Q: The target is a resolvase HTH domain-containing protein: MSGEIIFEKRRRRKRKLMISENKVIFRKRLEHVFELPSDIAEWARKNVDILDWLVFDSPISAALRHPHSVRTLMYLLYARAQGIPIAQIAKRLDIAHEQLYRLERLLAKAGLKDTIYTLLRTKAAKEE

The starting nanobody, numbered sequentially along its chain, is: EVQLVESGGGLVQAGGSLRLSCVASGITLDNNLNAWYRQPPGNERDWVATIIGDDTYYADSVKGRFTVSRDNAKNTLYLQMNSLEPEDTATYYCWDIFNSIWGQGTLVTVSS

This is the structural model for those sequences.
Amino acid sequence: MSGEIIFEKRRRRKRKLMISENKVIFRKRLEHVFELPSDIAEWARKNVDILDWLVFDSPISAALRHPHSVRTLMYLLYARAQGIPIAQIAKRLDIAHEQLYRLERLLAKAGLKDTIYTLLRTKAAKEE
Amino acid sequence: EVQLVESGGGLVQAGGSLRLSCVASGITLDNNLNAWYRQPPGNERDWVATIIGDDTYYADSVKGRFTVSRDNAKNTLYLQMNSLEPEDTATYYCWDIFNSIWGQGTLVTVSS
């Protein structure tokens, strides 16, 4: 019984969003690895500090406690940074539009939407 | 070349105040996301405060005591720290998200 609590505390000390190749390693509670399309994974690695802050420290971090929500956030931010319509990215990745819009509304409510989108687009333009 | 340089750290008694500065060169801080993190002795970096445009965000442990601000004319990020406690002892780092760059850190020691 106490072993799971001890394991969770150790992982909390070492929690970090780890993005390697096509995989995201979420270390908050249990190590979780899921694959990303290679273009999204490459983009996410370049933006890992923004993503890590959003996932672990920001006002919306409570909504990102599960790896699926972290993946959905990366899809949303990738699409908005690249100028890809939500319908197009949702179809490509076979996910519900509403999941992406829900996270966008959370960003907006926290006052993060326009600033984060502008930062991500500006960073992408300079790297081109 | 892009640099962030922190200053203003030092030894202060509990209950005291201190103002940290982070001067940016080679980049403009205006409209960026900038943050302060701290690393207590023997521990990992913890988030302290973030400023995005005019909006500010704080860790629960410093809320009400610390204030982050930015002076765009001086290209400088500030952290005003009031009602300091021994638990605030750490090396304080500023961070610029746009360039993924950290400063070198400034040590704050709060004595009883």

A: Every structure and binding outcome here comes from computation, not experiment.

Q: What would you expect from L33F, D55N and Y57R? Binder L33, in CDR1, rests on target W53. In CDR2, D55 grazes target G111, while Y57 lies against P59 and L112 and hydrogen-bonds to A110's backbone.

A: Expect weaker binding, so the starting design stays the template, our best so far. No reliable pose emerges, and no single swap can be blamed.

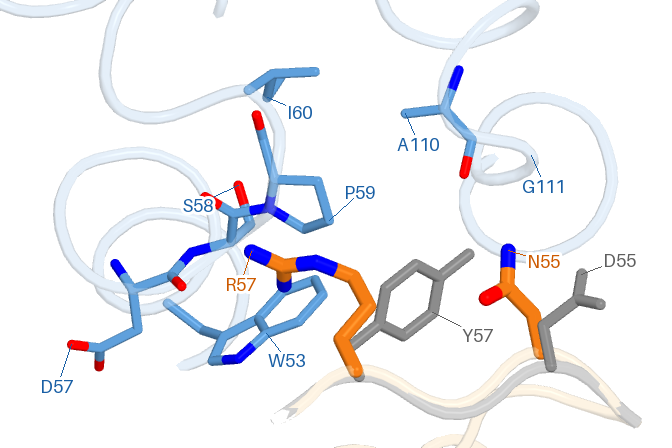
Y57R and D55N overlaid on the template's pose near target P59 and G111, with old side chains gray, new ones orange and target residues blue. The close-ups each come from a single predicted structure, whose polar contacts are dashed; only those that persist from model to model count as bonds in the text.

Q: Is I52L with S100D bad news? Binder I52, in CDR2, contacts target W53 and T115; S100, in CDR3, skims D49 and K123.

A: Yes, predicted binding is weaker, with no dependable pose. Aspartate may repel target D49, or leucine's different branching may fit poorly.

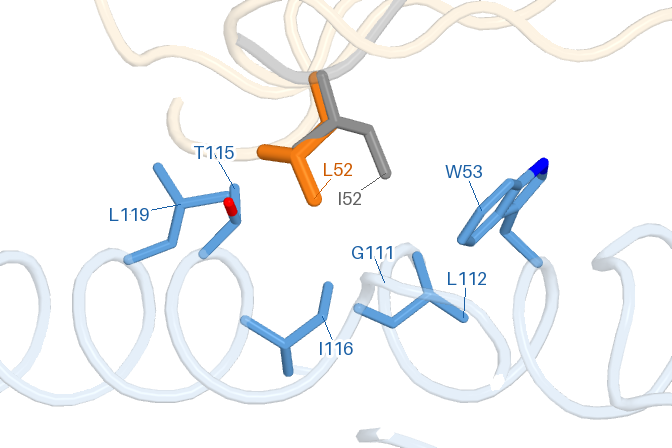
I52L on the template's pose, near target W53 and T115.

Q: Claim: Y57T with S100V beats the template. It replaces the ring on target P59 and L112 and the serine near K123. Agree or disagree?

A: Disagree; it is predicted to bind worse. Its placement is uncertain, but threonine may be too short to cover that nonpolar patch.

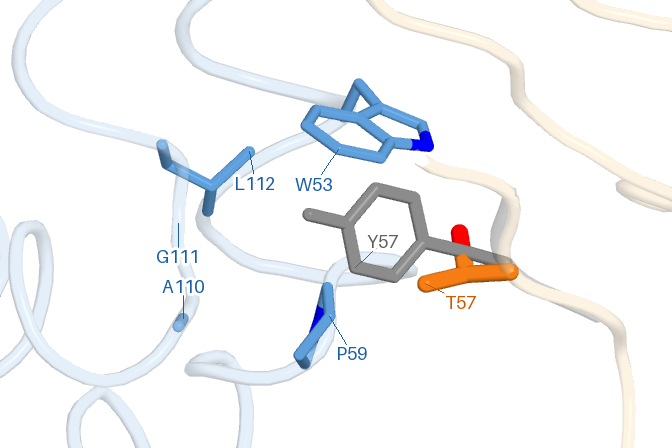
Y57T on the template's pose, near target P59 and L112.

Q: Do Y57N, I97F and F98T improve complementarity? Binder Y57 covers target P59; in CDR3, I97 meets target I50, and F98 meets L119, T122, K123 and K126.

A: No, predicted binding worsens, without a convincing pose. Losing two aromatic rings may outweigh adding one.

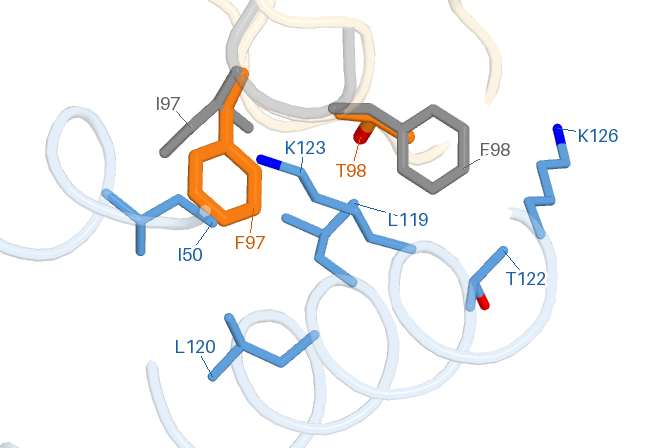
I97F and F98T on the template's pose, near target I50, L119 and K123.

Q: What's the likely effect of I97W and F98L, changing those same contacts with target I50 and the L119 helix?

A: Likely a large gain, and this mutant becomes the template. Binder W97 reaches target I50, L119, L120 and K123, its backbone hydrogen-bonding to K123, while L98 keeps T122 and K123. The pose shifts: binder W47 meets target W53 as L33 leaves it, and binder Y37 and Y57 lose hydrogen bonds. The broad indole plausibly bridges two helices, though neither swap is isolated.

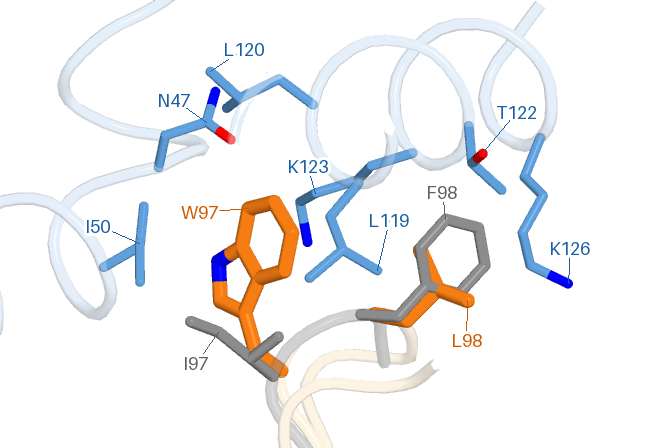
I97W and F98L beside target I50, L119, L120 and K123.

Q: Are D55P, Y57F and S100G neutral together? Binder D55 grazes target G111, Y57 now contacts W53, P59 and L112, and S100 hydrogen-bonds to K123.

A: No, they are predicted to be detrimental. In a shifted pose, binder F57 leaves target W53, L98 leaves T122, and G100 makes no lasting contact. Losing the serine's hydrogen bond may contribute.

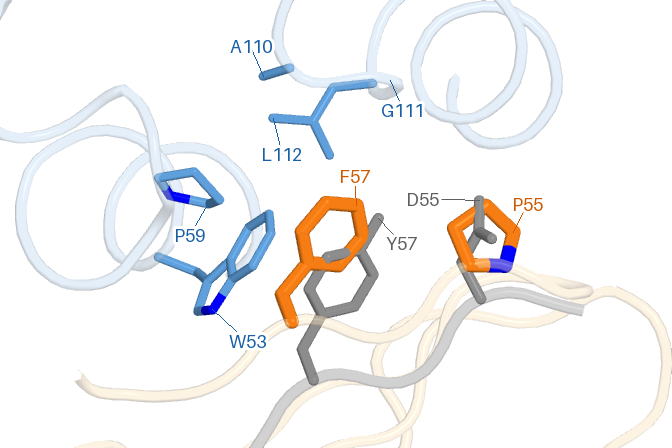
Y57F and D55P near target W53, P59 and G111.

Q: What would you expect from N31I, W97R and L98D? Binder N31, in CDR1, brushes target L119, W97 bridges the helices, and L98 touches T122 and K123.

A: Expect much weaker binding. The pose moves and binder I31 gains target T122, but D98 disengages. Binder R97 puts positive charge beside target K123, probably causing repulsion.

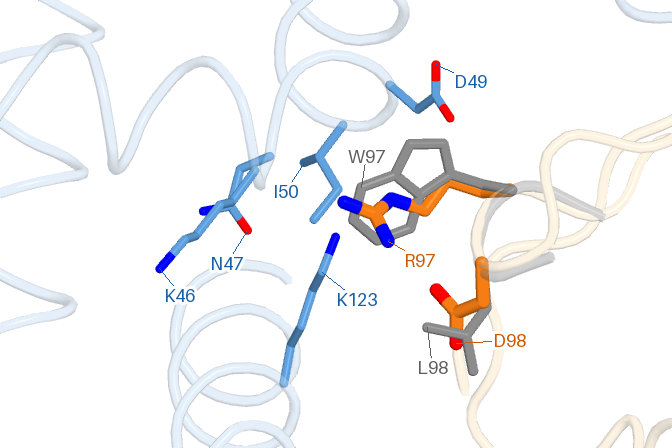
W97R and L98D near target D49, I50 and K123, with the template overlaid on the new pose.

Q: Is Y57H with L98G bad news? The tyrosine covers target W53, P59 and L112, the leucine T122 and K123.

A: Yes, predicted binding falls sharply. Binder H57 retains only target P59, and G98 hardly reaches K123. Both probably bury less nonpolar surface.

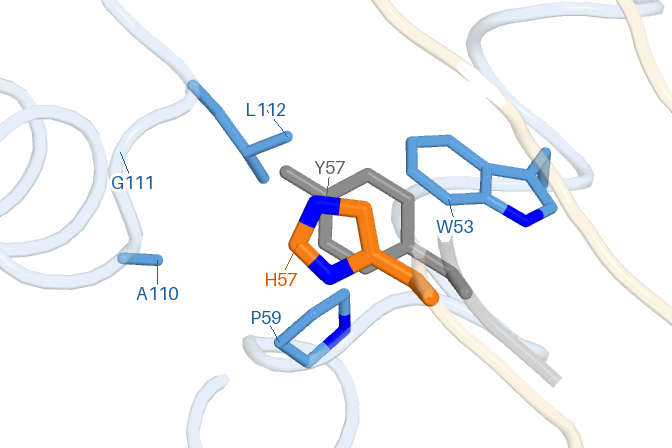
Y57H near target W53, P59 and L112.

Q: Claim: Y57F, W97I and N99D beat the template. Binder Y57 covers the target's P59 patch, W97 spans both helices, and CDR3's N99 skims target K126. Agree or disagree?

A: Disagree; modelled binding is far worse. The pose shifts, with binder F57 keeping its packing and D99 forming a salt bridge to target K126. However, binder I97 misses target L119, L120 and K123, which probably costs more.

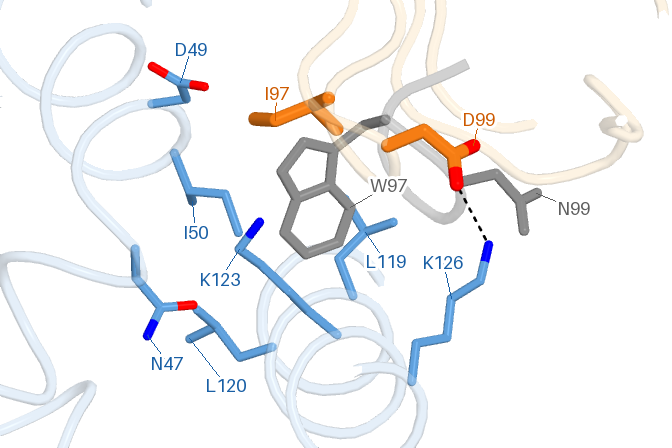
W97I and N99D near target I50, K123 and K126.

Q: Do W97L and L98E improve complementarity where the template contacts target I50, L119, T122 and K123?

A: No, predicted binding worsens greatly, with no trustworthy pose. Glutamate could suit the nearby lysines, but apparently cannot offset the lost hydrophobic bulk.

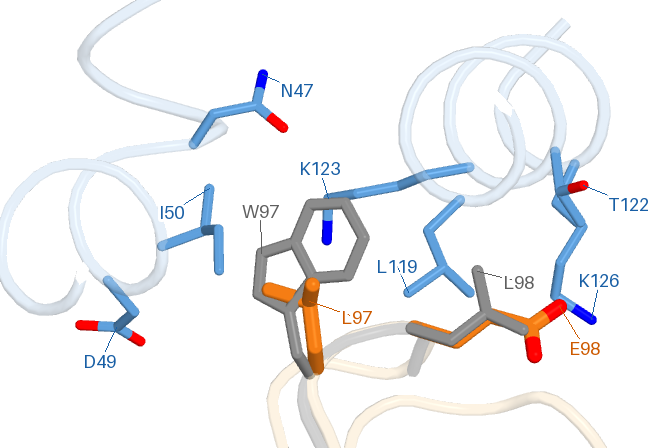
W97L and L98E on the template's pose, near target I50, K123 and K126.

Q: What's the likely effect of T50Y and Y57I? Both CDR2 residues touch target W53, and T50 also hydrogen-bonds to it.

A: Likely a large loss. The pose is unresolved, but tyrosine may crowd target W53, while isoleucine removes a flat packing face.

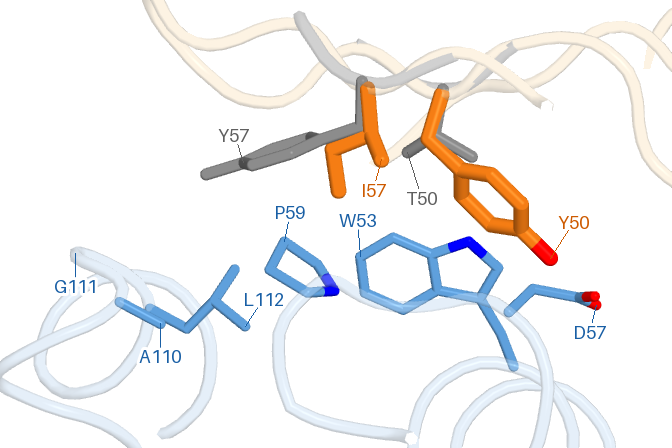
Y57I and T50Y on the template's pose, near target W53 and P59.

Q: Is W97I with L98K neutral? These residues again cover target I50 and the K123 helix.

A: No, it is predicted to be very detrimental, and no clear pose emerges. Losing the indole and adding positive charge near target lysines could both hurt.

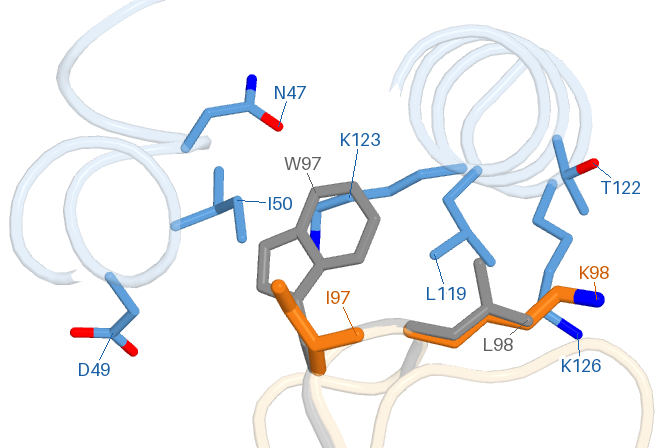
W97I and L98K on the template's pose, near target I50, K123 and K126.

Q: What would you expect from N32S and Y57S? Binder N32, in CDR1, brushes target L119; Y57 covers W53, P59 and L112.

A: Expect much weaker binding, with uncertain placement. Serine is probably too small to replace the tyrosine's packing.

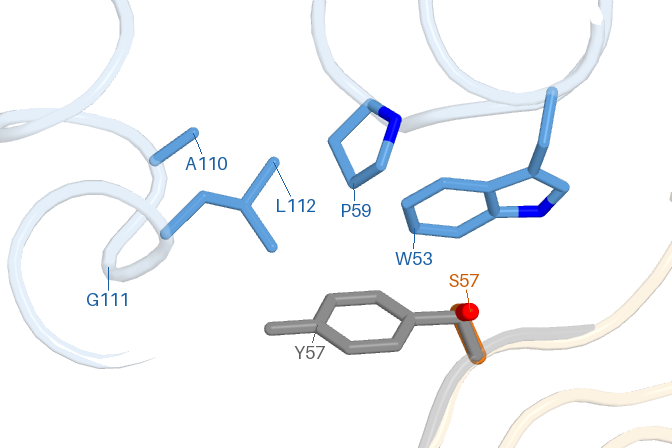
Y57S on the template's pose, near target W53, P59 and L112.

Q: Is W95K with S100Y bad news? In CDR3, W95 rests against target D49, and S100 hydrogen-bonds to K123.

A: Yes, predicted binding drops steeply, without a credible pose. Lysine might pair with target D49, but losing a ring and replacing the small serine may disrupt the fit.

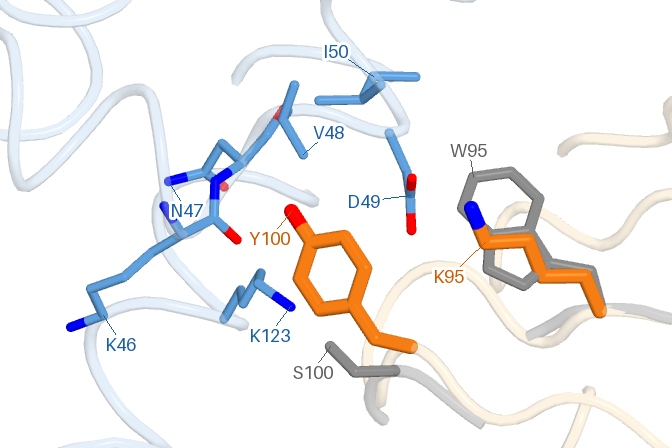
S100Y and W95K on the template's pose, near target D49 and K123.

Q: Claim: L33M, D55K and W95H beat the template. Binder L33 now touches target I50, D55 grazes G111, and W95 meets D49. Agree or disagree?

A: Agree, it is predicted to bind better and becomes the template. Binder M33 reaches target I50, W53 and L119, K55 hydrogen-bonds to G111's backbone, and H95 to D49. As the pose shifts, binder E44 meets target R13 and binder T50 loses its hydrogen bond. Flexible packing and better polar pairing may share the credit.

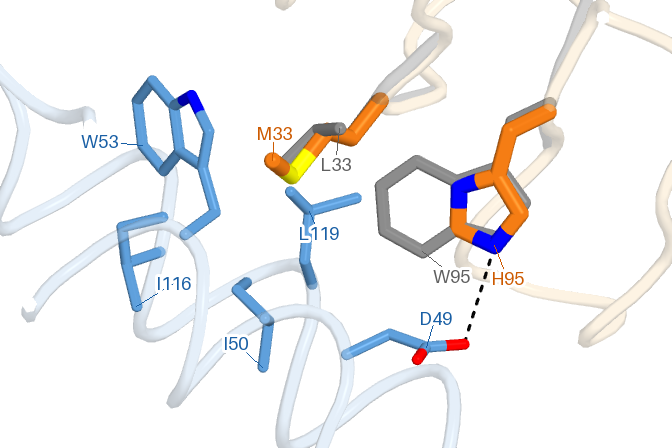
L33M and W95H near target D49, I50, W53 and L119.

Q: Do N32S and W97Y improve complementarity? Binder N32 brushes target L119, while W97 contacts D49, I50, L119, L120 and K123.

A: Yes, predicted binding improves greatly, and both swaps are kept. Binder S32 still only brushes target L119, while Y97 lies against D49, I50 and W53. Binder T50 regains its hydrogen bond to target W53, Y57 bonds to the A110 and G111 backbones, and E44 leaves R13. The smaller ring may let CDR2 settle better, though the swaps' effects cannot be separated.

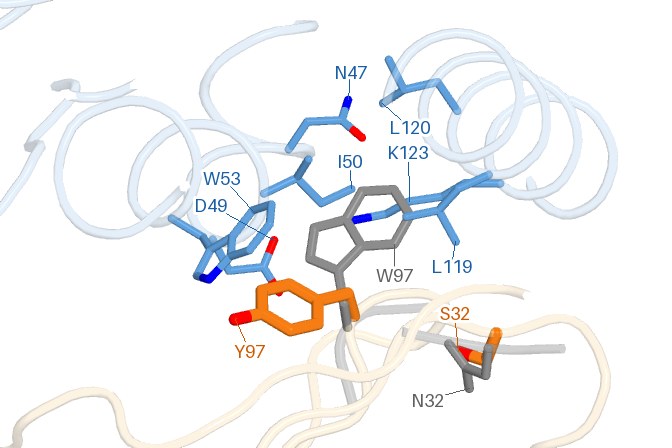
W97Y and N32S near target D49, I50, W53 and L119.

Q: Which design is best overall?

A: That last mutant, predicted to bind far better than the start, carries N32S, L33M, D55K, W95H, I97Y and F98L: EVQLVESGGGLVQAGGSLRLSCVASGITLDNSMNAWYRQPPGNERDWVATIIGDKTYYADSVKGRFTVSRDNAKNTLYLQMNSLEPEDTATYYCHDYLNSIWGQGTLVTVSS

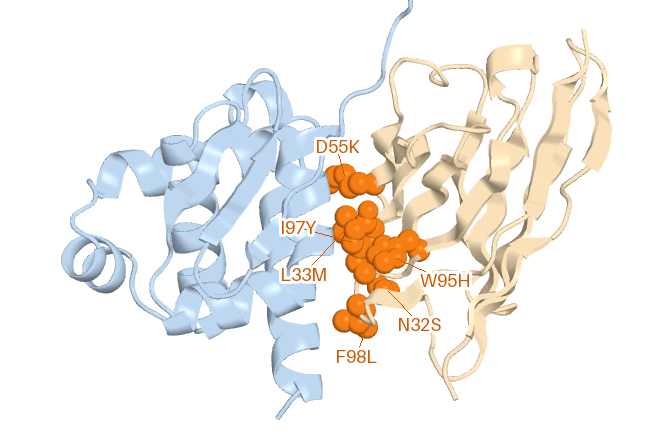
The final complex, target pale blue and binder pale orange, with side chains that differ from the start as orange spheres.

Q: What does this target want from a binder?

A: The predictions favor surrounding target W53 with binder M33, framework W47, a small hydrogen-bonding T50, and tyrosines at 57 and 97. Binder Y57 also covers target P59 and L112, and Y97 covers I50; tryptophan serves at 97 too. Along the target's helix from T115 to K126, they favor hydrophobic binder I52 and L98. Polar binder H95, N99 and S100 supply hydrogen bonds around target D49, K123 and K126.

They disfavor mutants that replace binder Y57, put aliphatic or charged residues at 97, put charge or glycine at 98, or add bulk at 50 or 100. Because every mutant combines swaps, these preferences remain inferences.